# An antibody Fv against a MazG domain protein

The target was a MazG nucleotide pyrophosphohydrolase domain protein, possibly a single domain of it.

Target sequence: MEFKKTQKEVIRNAKSYGNKYKVKIDDEFAMLKLYEEVGELAQAYLVYKKKSRPEKYMSKEEVKKGIAKELADVVGVAMVLADALDIDLEEAIDKKWISKEWIKDR

Starting Fv: VH: QVQLQQSGPGLVKPSQTLSLTCTVAGGSISSNSIYLSWIRQPAGKGLEWIGRINYKGITNYNPSLKSRVTISVDTSKNQFSLRLSSVTAEDTAVYYCARIDQRILLDDEGKDVWGKGTTVTVSS VL: AIRMTQSPSSLSASVGDRVTITCQASQDISIDLNWYQQKPGKAPKLLIYVADLLNTGVPSRFSGSGFGTDFTFTISSLQPEDIATYYCQQDYSKVWTFGQGTKLEIK

In silico complex, binder last:
């Protein structure tokens, strides 16, 4: 229940954003946005590993906050995509990662 | 365009069973996000939710009515039905059926679609 | 069952007024609060879902807010066609419940 509560709030906020900026939040949008957010996560990771330009140096705390922000975006967009495709994401996670069905298949 | 057509008698005698049917035209009922619901409203009073059913036949009922209510679905006819047993004058109301799609991202018509209502009078 | 209490039960306002209706749930329902409009002789119509999203085709003068137990419905500038009874409704639980309704009239 707490997972579904969080997901509903994420999806509502995504819809509200779409309404404000006249962007349809559908499965195609969410799928392409997921690629964008993963790229932004990778960029934040490059800063963390100091493999980006020197003028982008940030404190250790700022770098960690940046990675946390991009991870939240990746997870949030995945939640939106699941809803757009009519997928019960909590159930899918439970079956794939929690219920140990993958252990039985090994 | 999704529309709901209600059918059933408008006059029912006390102690008998009220039976109403709702047909969904121009749209699907076969999704986990869609609930098929019955709601009633006595003249001059507020809305009272009776219960819901999904296409798999899973039901939930208003506890105050649960002992007397059966909702069923026939996916081959795109229909769902209400049976309310042992009626009294207190069951006199307008009865609505509704198709409710709970998906948040749905942004066209069809998120909530209601029938026009059936006036049911329980009288000798 | 989750009880939904609306305030006020009725109100009268002038065209152009800001109108506010409140709804209180007997327990935390997160954002799972809908607002319906019912005009005389008609079926209810969904205006707002998940507390604050406008349904398709609903004018922007309507808005909602709230989280948990306390929710607010607002008409920013009342129009003559807004004469109706307004209902809040929770769909947090499998057993849905409506508030008792708020009858809105134009002075």
């Amino acid at each position: 229940m707490e997972f579904k509560k969080t997901q509903k709030e994420v999806i509502r906020n995504a819809k509200s954003y779409g309404n404000k900026y006249k962007v349809k939040i559908d499965d195609e949008f969410a799928m392409l946005k997921l690629y964008e957010e993963v790229g932004e996560l990778a960029q934040a990771y490059l800063v963390y590993k100091k493999k980006s330009r020197p003028e982008k140096y940030m404190s250790k705390e700022e770098v960690k906050k940046g990675i946390a922000k991009e991870l939240a975006d990746v997870v949030g967009v995945a939640m939106v995509l699941a809803d757009a495709l009519d997928i019960d994401l909590e159930e899918a996670i439970d079956k794939k990662w929690i219920s140990k069905e993958w252990i039985k298949d090994r | 365009q999704v529309q709901l057509q209600q059918s059933g008698p408008g006059l029912v005698k006390p102690s008998q069973t009220l039976s109403l049917t709702c047909t969904v035209a121009g749209g699907s009922i076969s999704s986990n996000s869609i609930y098929l619901s019955w709601i009633r409203q006595p003249a001059g009073k507020g809305l009272e939710w009776i219960g819901r059913i999904n296409y798999k036949g899973i039901t939930n009922y208003n506890p105050s009515l649960k002992s007397r209510v059966t909702i069923s679905v026939d996916t081959s006819k795109n229909q769902f039905s209400l049976r309310l047993s042992s009626v009294t004058a207190e069951d006199t109301a307008v009865y609505y059926c509704a198709r409710i799609d709970q998906r948040i991202l749905l942004d066209d018509e069809g998120k909530d679609v209601w029938g026009k209502g059936t006036t049911v009078t329980v009288s000798s | 069952a989750i009880r939904m209490t609306q305030s006020p039960s009725s109100l009268s306002a002038s065209v152009g007024d800001r109108v506010t209706i409140t709804c209180q749930a007997s327990q935390d329902i997160s954002i799972d609060l809908n607002w319906y409009q019912q005009k005389p002789g008609k079926a209810p119509k969904l205006l707002i879902y998940v507390a604050d999203l406008l349904n398709t085709g609903v004018p922007s003068r309507f808005s909602g807010s709230g989280f948990g137990t306390d929710f607010t419905f607002t008409i920013s500038s009342l129009q003559p066609e807004d004469i109706a009874t307004y209902y809040c409704q929770q769909d947090y639980s499998k057993v849905w419940t409506f508030g008792q309704g708020t009858k809105l009239e134009i002075k």

The site combined a lysine- and arginine-rich helix, from Lys5 to Asn19, with an acidic stretch around Asp83 and Asp86. Residues are numbered sequentially along each chain. Those labeled heavy or light belong to the antibody, and all others to the target. All structures and binding effects were estimated computationally, without experimental testing.

## Heavy R103Y, heavy D107A and light S30T

Heavy Arg103 grazed Asp83 and Asp86, heavy Asp107 formed a salt bridge with Lys15, and light Ser30 rested against Lys5. For this binder, the three changes were predicted to hinder binding severely. The variant could not be placed reliably on the target. Removing charges that complemented the site may have contributed.

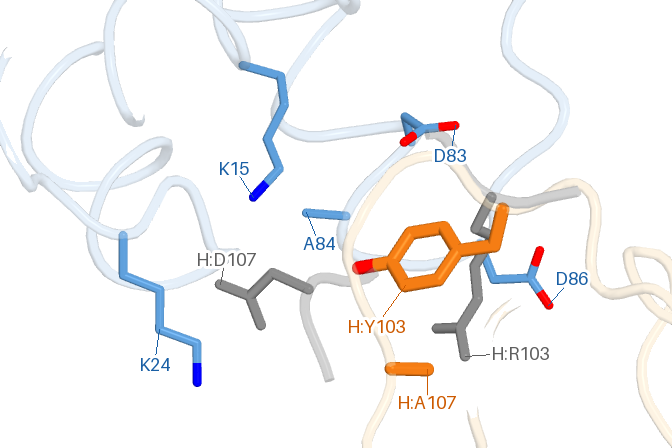
Heavy R103Y and D107A overlaid on the earlier pose near Lys15, Asp83 and Asp86, with old side chains gray, new ones orange and target residues blue. Here and below, any dashes link polar atoms that lie close in one sampled model; only those that persist from model to model count as bonds in the text.

## Light D32F

In CDR-L1, light Asp32 lay against Lys8 and formed a salt bridge with it. Introducing D32F was predicted to raise binding, and this variant became the working design.

The ring lay across Lys5, Lys8 and Glu9, whose hydrocarbon stems probably offered enough nonpolar surface to outweigh the lost charge pair. Elsewhere, light Asp28 and Ser30 let go of Lys5, while heavy Asn32 reached Asp88 and heavy Lys56 paired with Glu91.

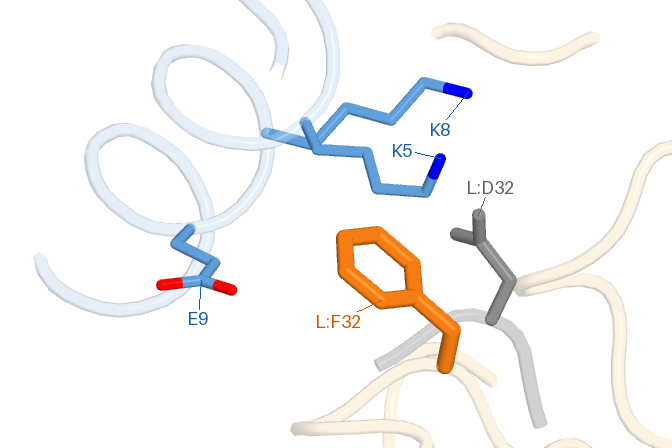
Light D32F beside Lys5, Lys8 and Glu9.

## Light F32Y and light D52S

Light Phe32 covered Lys5, Lys8 and Glu9, and light Asp52 in CDR-L2 formed a salt bridge with Arg12. With both changes, the complex was expected to form far less readily. No dependable binding mode emerged. Serine could not supply the charge that paired with Arg12, though the added tyrosine hydroxyl may also have interfered.

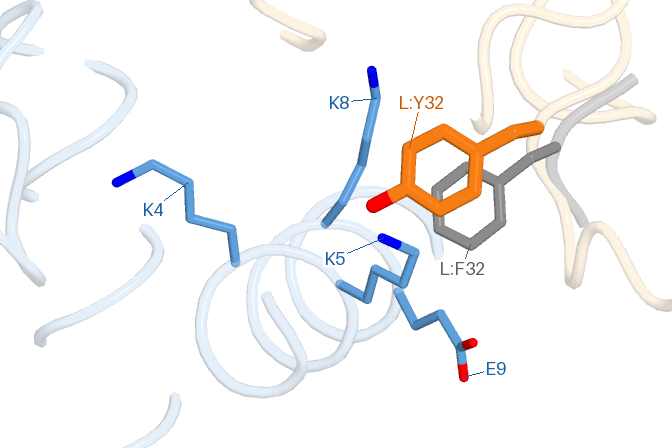
Light F32Y beside Lys5, Lys8 and Glu9.

## Heavy S30T, heavy N32Y and light D52E

In CDR-H1, heavy Ser30 had no lasting target contact, and heavy Asn32 hydrogen-bonded to Asp88. Light Asp52 paired with Arg12. The combination was predicted to help binding, and all three changes entered the working design.

Heavy Tyr32 spread over Asp86, Ile87 and Asp88 and hydrogen-bonded to the Ile87 backbone. The longer light Glu52 kept the salt bridge and added a hydrogen bond to Ser16, while heavy Thr30 stayed off the target. Broader coverage and longer reach were both plausible causes, but were not separated.

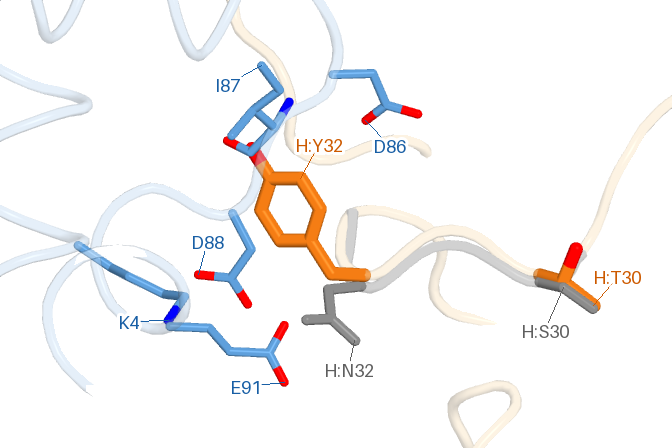
Heavy N32Y and S30T near Asp86, Ile87 and Asp88.

## Heavy S31R, heavy Y32R and heavy R103T

Heavy Ser31 hydrogen-bonded to Asp86, and heavy Tyr32 covered Asp86 through Asp88. Heavy Arg103 in CDR-H3 now touched Asp83 and formed a salt bridge with Asp86. Introducing these changes lowered predicted binding.

Heavy Arg32 paired with Asp88 and Glu91, but heavy Arg31 only brushed Asp86 and heavy Thr103 made no lasting contact. Heavy Lys56 lost Glu91, and the backbones of heavy Ile104 and Leu105 released Asp83. The new salt bridges apparently could not compensate for a loosened CDR-H3.

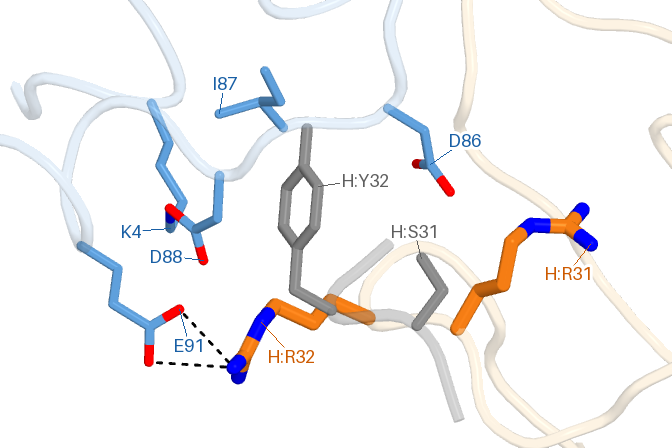
Heavy Y32R and S31R near Asp86, Asp88 and Glu91.

## Heavy S33T, light L53G and light Y92F

Heavy Ser33 hydrogen-bonded to Asp86, and light Leu53 lay against Arg12, Lys15 and Ser16. Light Tyr92 in CDR-L3 touched Lys5 and hydrogen-bonded to it through the backbone. In the models, the complex formed much less readily after these changes, and its geometry was uncertain. Stripping the leucine side chain from the helix was a plausible cause, though the subtler changes could have contributed.

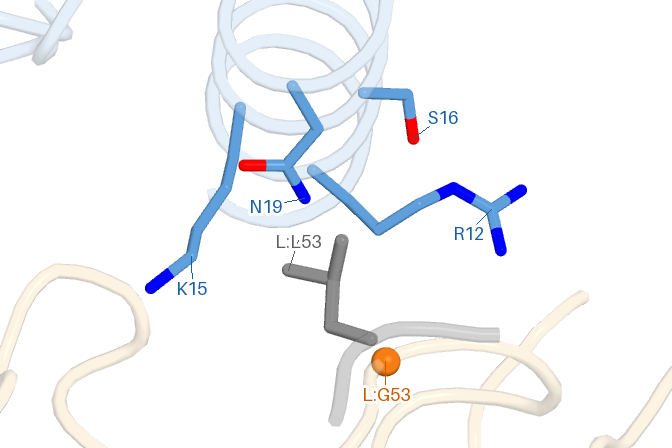
Light L53G near Arg12, Lys15 and Ser16.

## Heavy S31R and heavy E109P

Heavy Ser31 hydrogen-bonded to Asp86, while heavy Glu109 in CDR-H3 had no persistent target contact. This pair was predicted to help binding and was carried into the working design.

Heavy Arg31 now formed a salt bridge with Asp86, which it had not done alongside heavy Y32R and R103T. Heavy Tyr32 lost its hydrogen bond to Ile87. The charge pair suited this acidic loop, but heavy Pro109, though off the target, might also have helped by stiffening CDR-H3 or removing a negative charge.

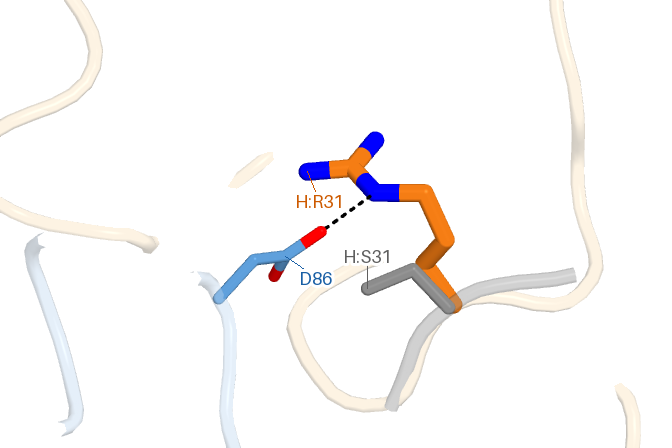
Heavy S31R beside Asp86.

## Light F32H and light Y92G

Light Phe32 lay across Lys5, Lys8 and Glu9, and light Tyr92 also leaned on Lys5. Introducing both changes was predicted to lower binding sharply.

Light His32 still touched the lysines and hydrogen-bonded to Glu9. Light Gly92 kept only the backbone hydrogen bond to Lys5, and heavy Ile104 lost its bond to Asp83. Reduced nonpolar cover around Lys5 probably cost more than the new hydrogen bond returned.

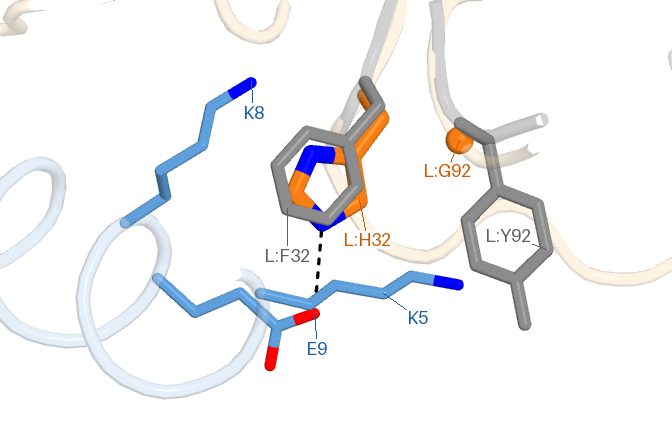
Light F32H and Y92G near Lys5, Lys8 and Glu9.

## Heavy S33N, heavy L105Y and light L53W

Heavy Ser33 by now only skimmed Asp86, and light Leu53 rested on Arg12 and Lys15. Heavy Leu105 sat among Ile11, Lys15, Ile25, Asp83 and Ala84, with its backbone hydrogen-bonded to Asp83. With these changes, the complex was expected to form far less readily. Modeling gave no trustworthy arrangement, perhaps because the larger rings did not fit where the leucines had.

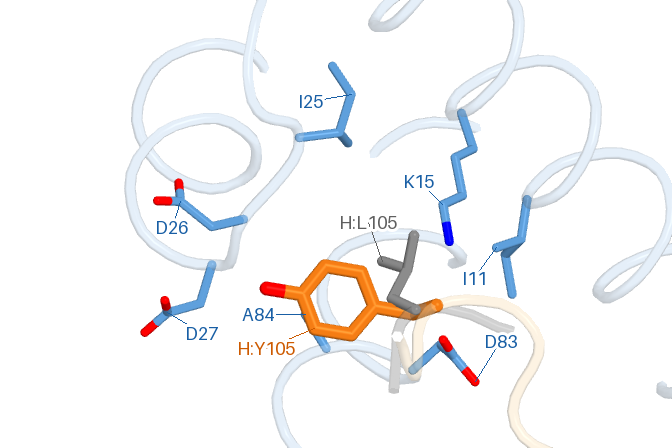
Heavy L105Y near Ile11, Lys15, Ile25, Asp83 and Ala84.

## Heavy R31Q and light E52Y

Heavy Arg31 paired with Asp86, while light Glu52 paired with Arg12 and hydrogen-bonded to Ser16. The two changes were predicted to hinder binding greatly.

Heavy Gln31 hardly reached Asp86, and light Tyr52 touched Arg12 and Ser16 without the polar bonds. Heavy Tyr32 and Ser33 gained hydrogen bonds to Asp86, but heavy Arg103 and Ile104 lost theirs around Asp83. Giving up charge pairing on both sides of the site was the likely cost.

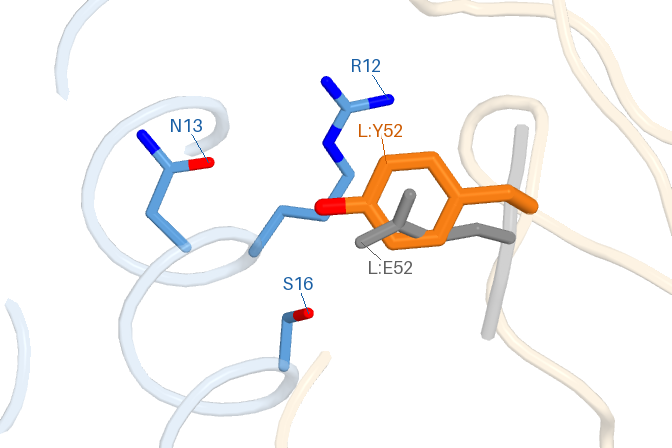
Light E52Y beside Arg12 and Ser16.

## Light V50Q

Light Val50 in CDR-L2 lay against Arg12 and hydrogen-bonded to it through the backbone. Introducing V50Q lowered predicted binding. Glutamine kept both interactions, so the contacts did not explain the result. A compact nonpolar side chain may simply have fitted better.

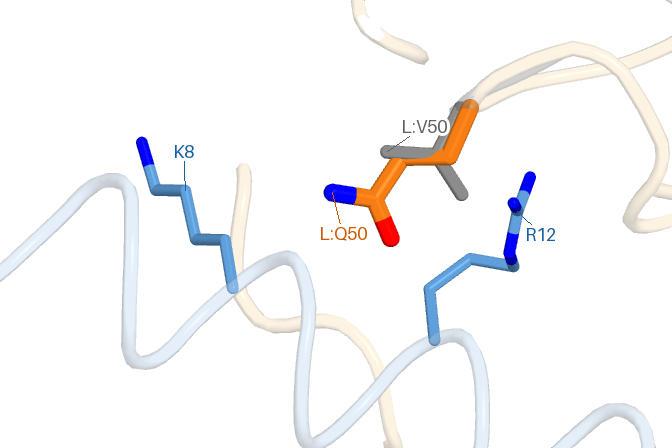
Light V50Q near Lys8 and Arg12.

## Heavy Q102W, heavy L105V and light I31W

Heavy Gln102 hydrogen-bonded to Lys8, heavy Leu105 occupied the space between Ile11, Ile25 and Ala84, and light Ile31 touched Glu9 and Arg12. After these changes, the complex was predicted to form much less readily, and the Fv had no well-defined position. Valine may have underfilled the leucine's space, or either tryptophan may have crowded the helix.

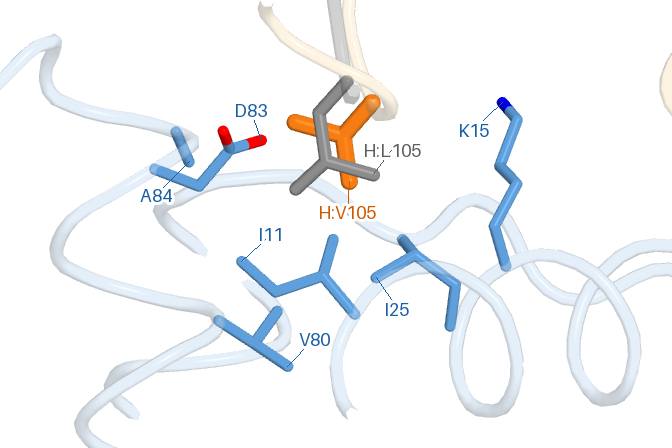
Heavy L105V near Ile11, Ile25, Val80 and Ala84.

## Heavy R103E

Heavy Arg103 hydrogen-bonded to the backbones of Asp83 and Ala84 and lay against Asp86. This change alone was predicted to hinder binding severely.

The glutamate placed a negative charge close to Asp83. Heavy Tyr32 lost Ile87 and Asp88, and heavy Lys56 lost Glu91, although heavy Asp107 regained Lys15. Repulsion, together with the loss of arginine's hydrogen-bond donors, probably unsettled the acidic side of the interface.

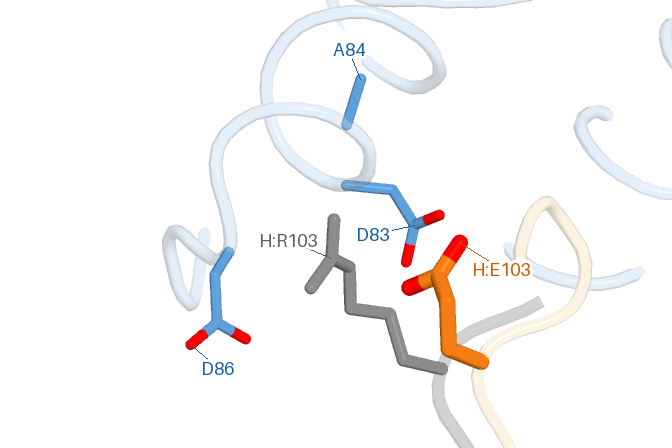
Heavy R103E beside Asp83, Ala84 and Asp86.

## Heavy S28P, heavy R31G and light E52D

Heavy Ser28 had no lasting contact, heavy Arg31 paired with Asp86, and light Glu52 engaged Arg12 and Ser16. Introducing the three changes was expected to lower binding.

Neither heavy Pro28 nor heavy Gly31 held the target, and light Asp52 kept Arg12 but not Ser16. Heavy Arg103 also lost its hydrogen bond to Ala84, and heavy Ile104 its bond to Asp83. The shorter side chains at heavy 31 and light 52 may both have contributed.

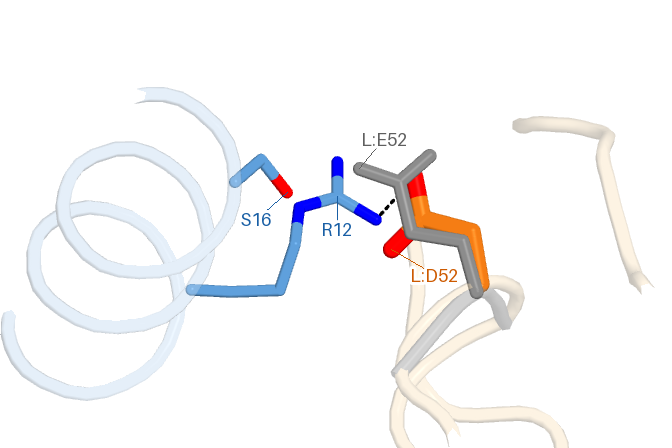
Light E52D beside Arg12 and Ser16.

## Heavy S33T and heavy R103I

Heavy Ser33 made marginal contact with Asp86, and heavy Arg103 bonded to the Asp83 and Ala84 backbones. With both changes, the modeled complex formed far less readily, and no convincing placement was found. Isoleucine lacked arginine's charge and donors, a likely cause, although the threonine could not be ruled out.

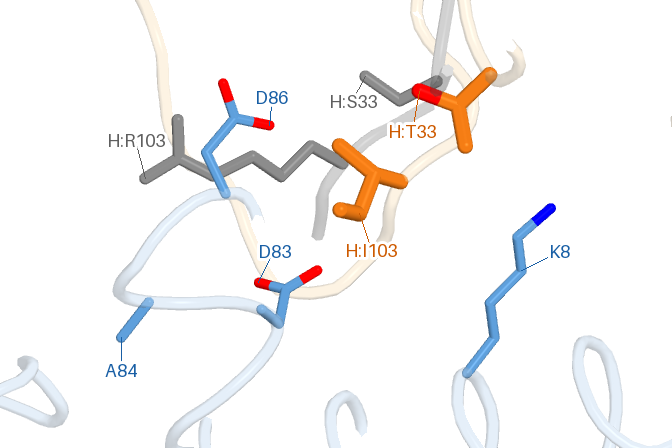
Heavy R103I and S33T overlaid on the earlier pose near Asp83, Ala84 and Asp86.

## The final design and what the target favored

The best design overall carried heavy S30T, S31R, N32Y and E109P with light D32F and D52E. It was predicted to bind far better than the starting Fv, with a confidently modeled interface.

Final Fv: VH: QVQLQQSGPGLVKPSQTLSLTCTVAGGSITRYSIYLSWIRQPAGKGLEWIGRINYKGITNYNPSLKSRVTISVDTSKNQFSLRLSSVTAEDTAVYYCARIDQRILLDDPGKDVWGKGTTVTVSS VL: AIRMTQSPSSLSASVGDRVTITCQASQDISIFLNWYQQKPGKAPKLLIYVAELLNTGVPSRFSGSGFGTDFTFTISSLQPEDIATYYCQQDYSKVWTFGQGTKLEIK

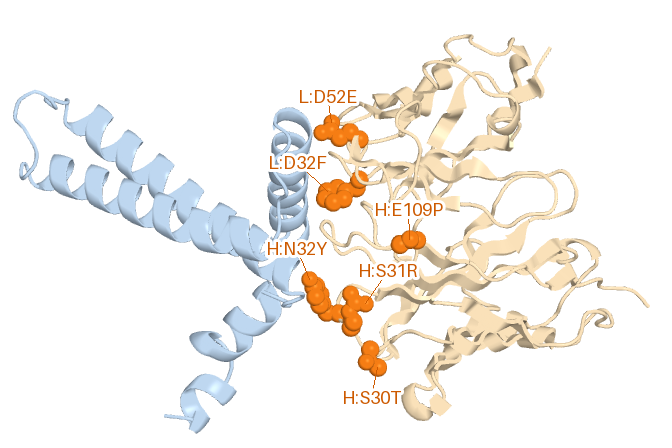
The whole final complex, with the target pale blue, the binder pale orange and side chains that differ from the start as orange spheres.

On the acidic side, the predictions favored positive residues: heavy Arg103 at Asp83 and Ala84, heavy Arg31 at Asp86 and heavy Lys56 at Glu91, with heavy Tyr32 covering the loop. In the center, aliphatic heavy Ile104 and Leu105 met Ile11 and bonded to Asp83 through their backbones.

Along the basic helix, the predictions favored nonpolar cover from light Phe32, Ile31, Val50, Leu53 and Tyr92, plus an acid at light 52 to pair with Arg12, possibly best as glutamate.

The clearest changes to avoid were a negative charge at heavy 103 and glutamine at light 50. Variants that resized heavy Leu105 or light Leu53, or neutralized heavy 103 or light 52, also had weaker predicted binding, though always alongside other changes.